The target is Rap guanine nucleotide exchange factor 1 (epac-1) from Caenorhabditis elegans, and the sequence used here may cover just one domain. The site is formed by helices and neighboring loops, with many acidic side chains set among hydrophobic ones.

Target sequence: CGYSVMAGKAEKILEYVLETRIDALGDDISELDVFVEDFILTHDAFMPDNTVCNFLKSYYFRTPYRATRDSITDSCTEEVRCKRRVVQFVYVWCSLLRVNFFLNPVTNSFVEELFCHVIDDRKRLGGMEDILTRIGSIR

Starting design, a helical minibinder of 105 residues: DPELWELSKLSRKASQYLGEGQHDRALDVLEKALSIDPDDPSVWSFMGSVYRRMGDLEKAAEHFERAVELAPDDELYLKFLARVYEELGRKEEAEKLYRRARELK

Computed backbone of the complex, before any changes:
């Protein structure tokens, strides 16, 4: 087995999930990933929903910077990637929990908030159409 | 709907037990959920996931099969069953289910 499970803070585990297990460029492999499933089914024991949502919001708004030859285009691509990771994670989260996701007012209101952020970001960022489609399918 | 809220409460308790490594307690709570709604495919799927974590792949398959029976066009349940069939060495059956799941997209 070639995987590494991070011990320690719940936020580092979620960051690992977002960066290594969710980063599926347009495919659904992340829905089958046992690490993602395990996190979603067990996080209540160590990371409350509001803490998860707060971290996801913080990650969603990351603006990674690269001082490279085409840094503006690269920066926008990396920014959109962070947003895509968050929306995909929420999609998997909702897909696993079904009605329980929406009965929980914390996660339900987070989806509404996230949808608004995607709408706003679409005004200034290209490449948001797949993200908008995905978050709209959750609603 | 009081039934949905009770099912939701039981599911959260199961998640808590599962996160604490208390698989038998998680299963006990999920069985209570099935006594309320035996046709809820998400509860069957959750029990399948618990059995898979315990290493009981035969029971995992049984519970995922019930979820697929109750929701035969659910892409995720098909993929979960396929994954367990792969783990059991039943690759042809797994591929069949993966193909069905792809066709639902």

All structures here are computed rather than measured, so every effect on binding is a prediction. Each trial mutates the parent sequence, meaning the best binder design so far, and is compared with it.

## Trial 1: R12N and K79T

R12, on binder helix 1, forms salt bridges with target D44 and D49. K79, on helix 5, pairs with target D28 and E31 and rests against L32. Replacing them is expected to reduce affinity sharply, and the parent sequence stays.

N12 hydrogen-bonds to target N100, and T79 lies against target S30. Removing positive charges that face an acidic surface probably explains the loss, though the share of each mutation is unknown.

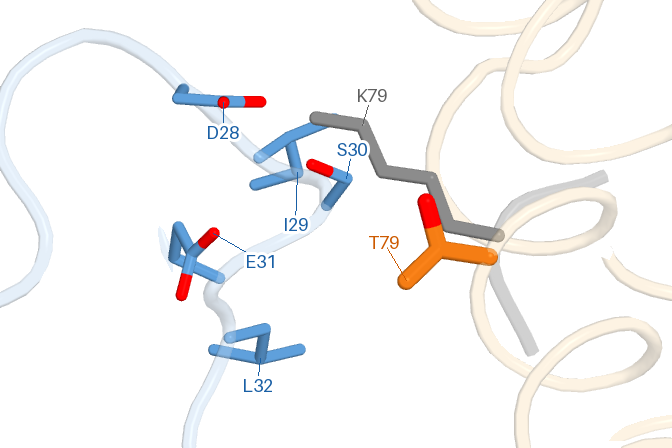
K79T beside target D28, S30, E31 and L32, with the old side chain in gray, the new one in orange and target residues in blue. Only one of the repeated predictions is pictured each time, with dashes for its possible hydrogen bonds; the text follows the consensus of the predictions, so the two can differ.

## Trial 2: S8F and D40Y

S8, on helix 1, only grazes target N100 and L103, while binder loop residue D40 has no lasting contact with the target. The double mutant is a poorer predicted binder and is dropped.

F8 lies across target N100, L103 and N104, and Y40 meets target V99. Elsewhere, binder W5 leaves target L103, and binder R52 loses target V34 and E37. These losses may outweigh the new aromatic packing.

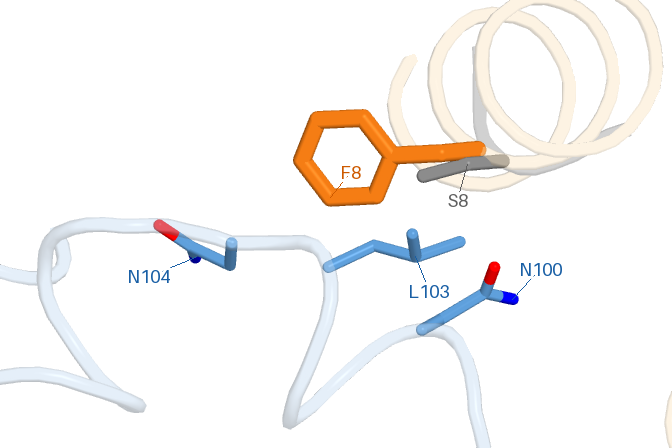
S8F with target N100, L103 and N104.

## Trial 3: S8F and S15R

The lightly engaged S8 is now mutated together with S15, a helix 1 residue that hydrogen-bonds to the backbone of target L41. This pair is expected to enhance affinity, and both mutations enter the parent sequence.

F8 again covers target N100, L103 and N104. R15 runs along target L41 and L97 and forms a salt bridge with D44. Arginine plausibly suits this spot because it offers a long aliphatic stem to the leucines and a charged tip to the acid. Neither mutation is tested alone, so the credit belongs to the pair.

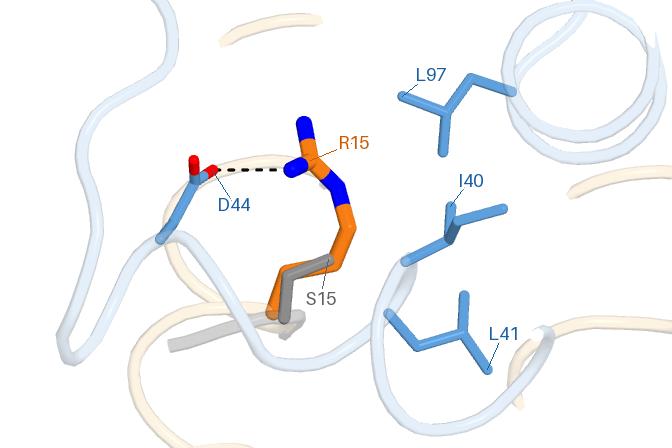
S15R among target I40, L41, D44 and L97.

## Trial 4: H23P and S42Y

Neither H23, on helix 2, nor S42, on helix 3, touches the target consistently. The combination is predicted to be strongly deleterious and is not kept.

The binder docks differently, with Y42 against target R139 and hydrogen-bonded to its backbone. Proline lacks the amide hydrogen used in helical hydrogen bonding, so P23 may disturb helix 2, but this trial cannot separate its effect from that of the tyrosine.

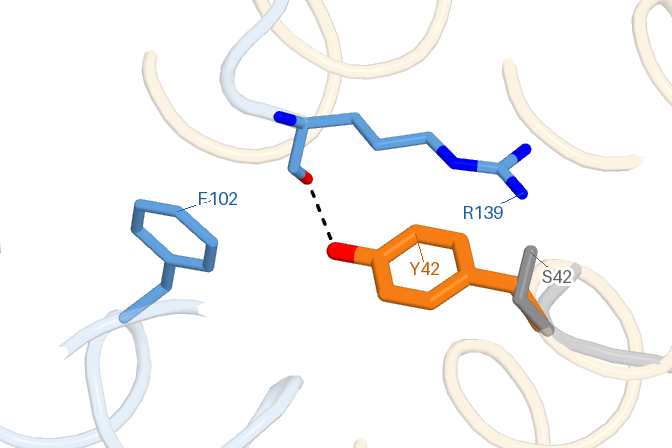
S42Y near target F102 and R139, with the old binder superimposed on the new pose.

## Trial 5: S49Y and M54K

On helix 3, S49 hydrogen-bonds to target E37, while M54 has no regular partner on the target. Together the mutations are predicted to be neutral, leaving the parent sequence unchanged.

Y49 leans on target E37 and L41 and hydrogen-bonds to D38. Meanwhile, binder R12 loses its salt bridge to target D49, and binder L76 trades target L32 and L96 for I29. The gains and losses may simply cancel.

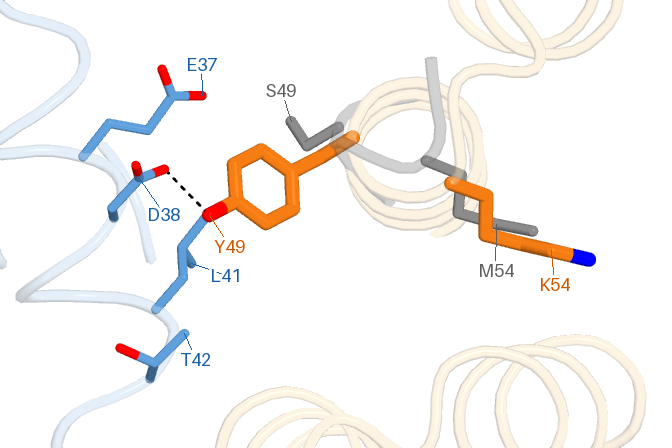
S49Y and M54K with target E37, D38, L41 and T42.

## Trial 6: S11W and R12Q

In the parent sequence, S11 on helix 1 hydrogen-bonds to target N100, and its neighbor R12 pairs with target D49. Mutating both is expected to reduce affinity, so the variant is set aside.

W11 packs against target L97 and N100, but Q12 only brushes target D44, D49 and N104. Binder R15 exchanges its salt bridge to target D44 for hydrogen bonds to H43 and the I40 and L41 backbone. As in trial 1, a neutral residue at position 12 accompanies a setback, which suggests that the charge matters.

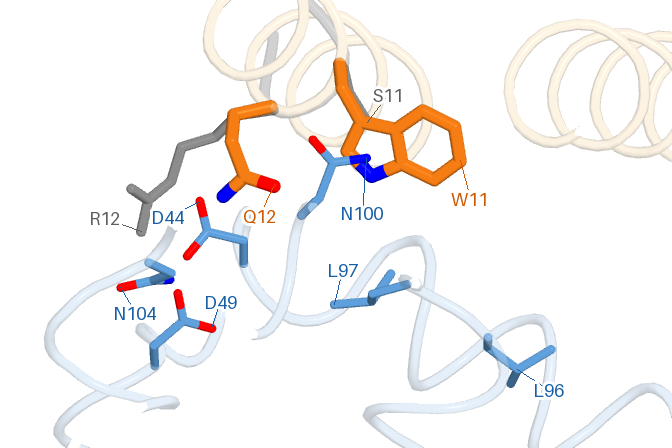
R12Q and S11W with target D44, D49, L97, N100 and N104.

## Trial 7: S11W, K32E and S45W

S11 has its hydrogen bond to target N100, whereas K32 on helix 2 and S45 on helix 3 make no sustained contact. The triple mutant is a slightly better predicted binder and becomes the parent sequence.

W11 settles on target L97 and N100, and W45 on target L41 and L96. E32 stays out of the interface, and binder R15 rearranges as in trial 6. The small gain probably comes from large rings covering leucines that the serines could not, although neither tryptophan is isolated.

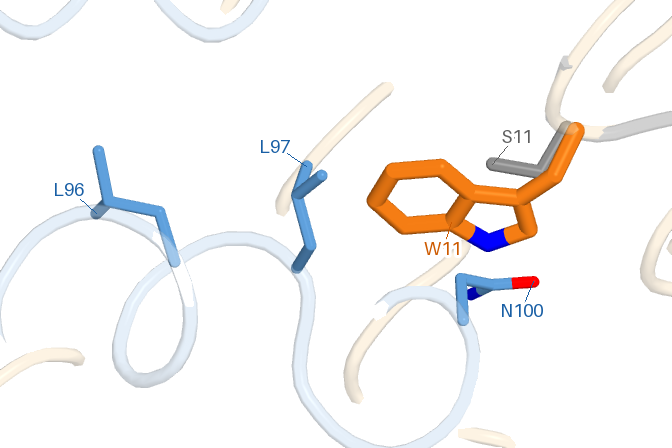
S11W beside target L96, L97 and N100.

## Trial 8: D40Y, V43I and E87R

Binder D40 in its loop, V43 on helix 3 and E87 on helix 5 all lack a stable target contact. Changing them together is predicted to be deleterious, and none is carried forward from this trial.

Y40 reaches target V99, while I43 and R87 remain unengaged. Binder R15 gains a salt bridge to target D49 but loses its hold on L97 and the L41 backbone. These mixed shifts do not reveal which mutation is responsible.

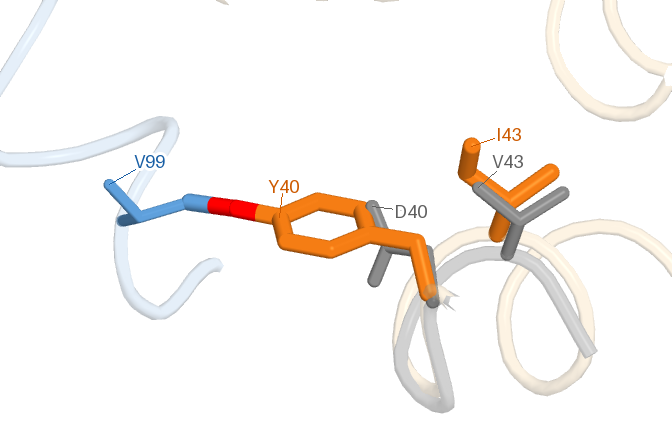
D40Y and V43I with target V99.

## Trial 9: E32K

This mutation restores the original lysine on helix 2, where E32 makes no persistent contact with the target. Predicted affinity is essentially unchanged, so the parent sequence keeps E32.

K32 does not engage the target either. Since either charge serves here, the modest gain in trial 7 most likely comes from one or both tryptophans.

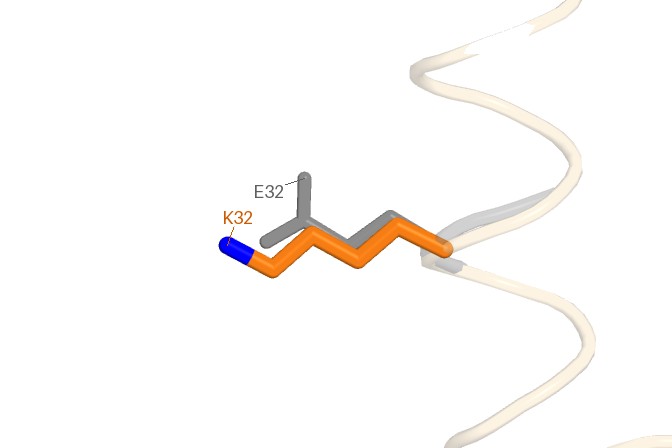
E32K, with no target residue near enough to be drawn.

## Trial 10: S42Y and S49Y

These helix 3 serines now touch the target only faintly, S42 at N100 and S49 at L41. Converting both to tyrosine is predicted to be neutral, and the parent sequence stands.

Y42 hydrogen-bonds to the backbone of target L96 and packs against L96, L97 and R98. Y49 hydrogen-bonds to target D38 and covers L41. Binder R15, Q16 and L18 lose packing against target L97, A45 and L41 respectively, so helix 3 may gain at the expense of helix 1. That Y42 is tolerated here points toward the proline as the trouble in trial 4.

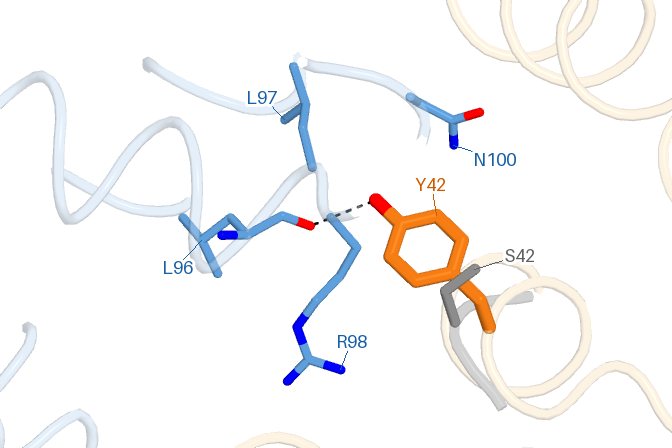
S42Y with target L96, L97, R98 and N100.

## Trial 11: F46V

F46, on helix 3, sits against target L41. Valine in its place gives a far poorer predicted binder, and F46 is retained.

The mutant cannot be placed reliably on the target, so no new contacts can be assigned. Valine is smaller, branched at the beta carbon and less favorable in helices. It may leave a gap at target L41, weaken the binder's own packing, or both.

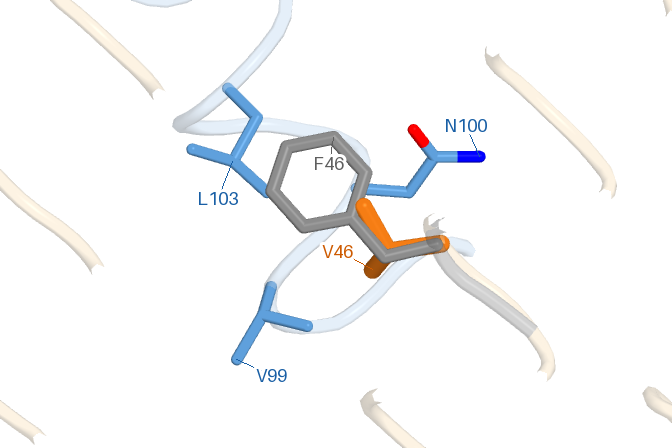
F46V with target V99, N100 and L103, the old binder overlaid on the new pose.

## Trial 12: D40Y, S42Y and S49Y

Binder D40 has no settled contact, and S42 and S49 merely skim target N100 and L41 respectively. Tyrosines at all three positions are expected to enhance affinity slightly, and they join the parent sequence.

Y42 and Y49 repeat their contacts from trial 10, while Y40 scarcely reaches target V99. Binder L4 packs against target V99 and L103, and binder W5 against L103. Only D40Y distinguishes this variant from trial 10, so it appears to tip the balance, though its faint contact does not explain why. It also occurs in the poorer variants of trials 2 and 8, so any benefit seems to depend on context.

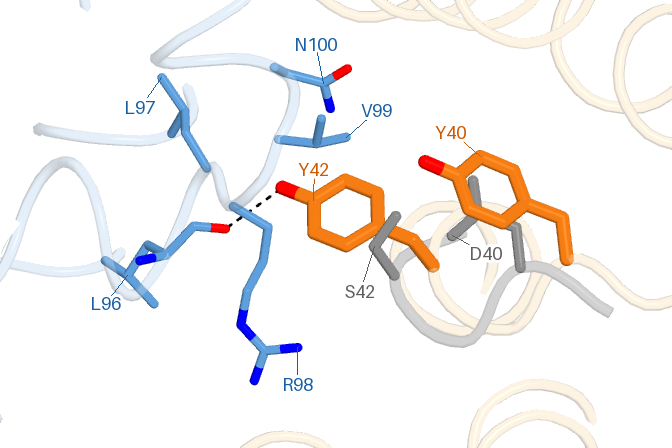
S42Y and D40Y along target L96, L97, R98, V99 and N100.

## Trial 13: W5L and E75H

W5, on helix 1, rests on target L103, and E75, on helix 5, has marginal contact with target S30. The variant is neither a better nor a poorer predicted binder and is not adopted.

L5 loses regular contact with the target, and H75 remains at the fringe of target S30. The W5 contact looks dispensable, perhaps because binder L4 and F8 also cover target L103.

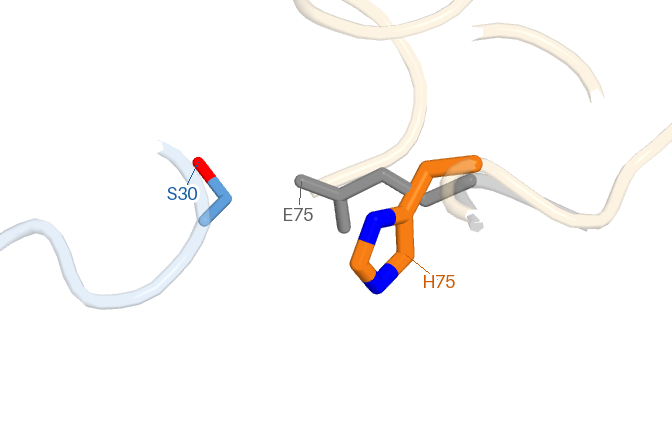
E75H beside target S30.

## Trial 14: K79H

K79, on helix 5, now hydrogen-bonds to the backbone of target S30 and L32 and forms a salt bridge with E37. Histidine here is predicted to be neutral, and the parent sequence keeps its lysine.

H79 simply lies against target S30. New packing elsewhere, including binder E75 on target I29 and binder K105 on target D28, may compensate. Lysine is thus not essential in this background, a hint that losing R12 may have mattered more in trial 1.

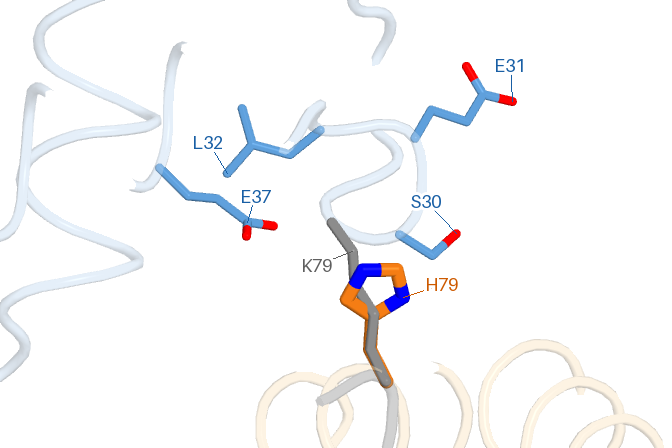
K79H with target S30, E31, L32 and E37.

## The resulting design

The best design is that of trial 12, carrying S8F, S11W, S15R, K32E, D40Y, S42Y, S45W and S49Y. It is a far better predicted binder than the starting design, and its interface is modeled with confidence.

Final sequence: DPELWELFKLWRKARQYLGEGQHDRALDVLEEALSIDPDYPYVWWFMGYVYRRMGDLEKAAEHFERAVELAPDDELYLKFLARVYEELGRKEEAEKLYRRARELK

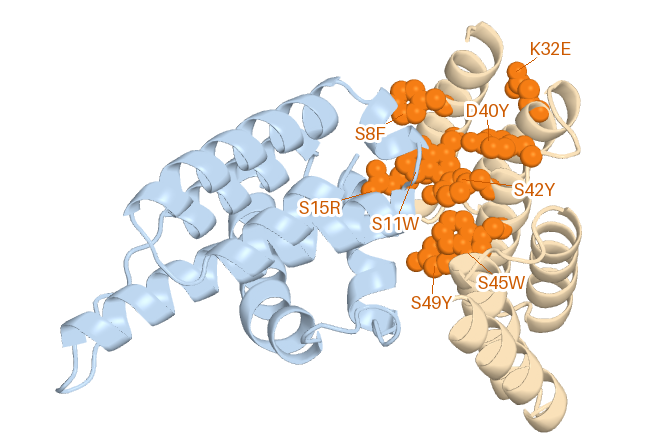
The whole final complex, with the target in pale blue, the binder in pale orange and side chains that differ from the start as orange spheres.

## What this target wants from a binder

The predictions favor large aromatic side chains over the target surface formed by L41, L96, L97, N100 and L103. Binder helix 1 supplies F8 and W11, and helix 3 supplies W45, with phenylalanine kept at 46. Tyrosines at 42 and 49 add packing and hydrogen bonds, but give a slight predicted gain only alongside Y40. The added aromatics are supported as combinations rather than one by one.

Around this patch, the predictions favor complementary charge. Arginine at binder position 15 both packs on target L41 and pairs with D44. Binder K79 and R83 meet target E37, binder K105 meets target D28, and binder D74 meets target R98. R12 seems worth keeping, although it is not among the final design's main contacts. Binder positions 5, 32, 75 and 79 tolerate leucine, either charge, histidine and histidine respectively.

The predictions argue against shrinking binder F46 to valine and, less directly, against neutralizing R12 or putting proline in helix 2. They also show that an added contact need not raise predicted affinity, since others are often lost along with it.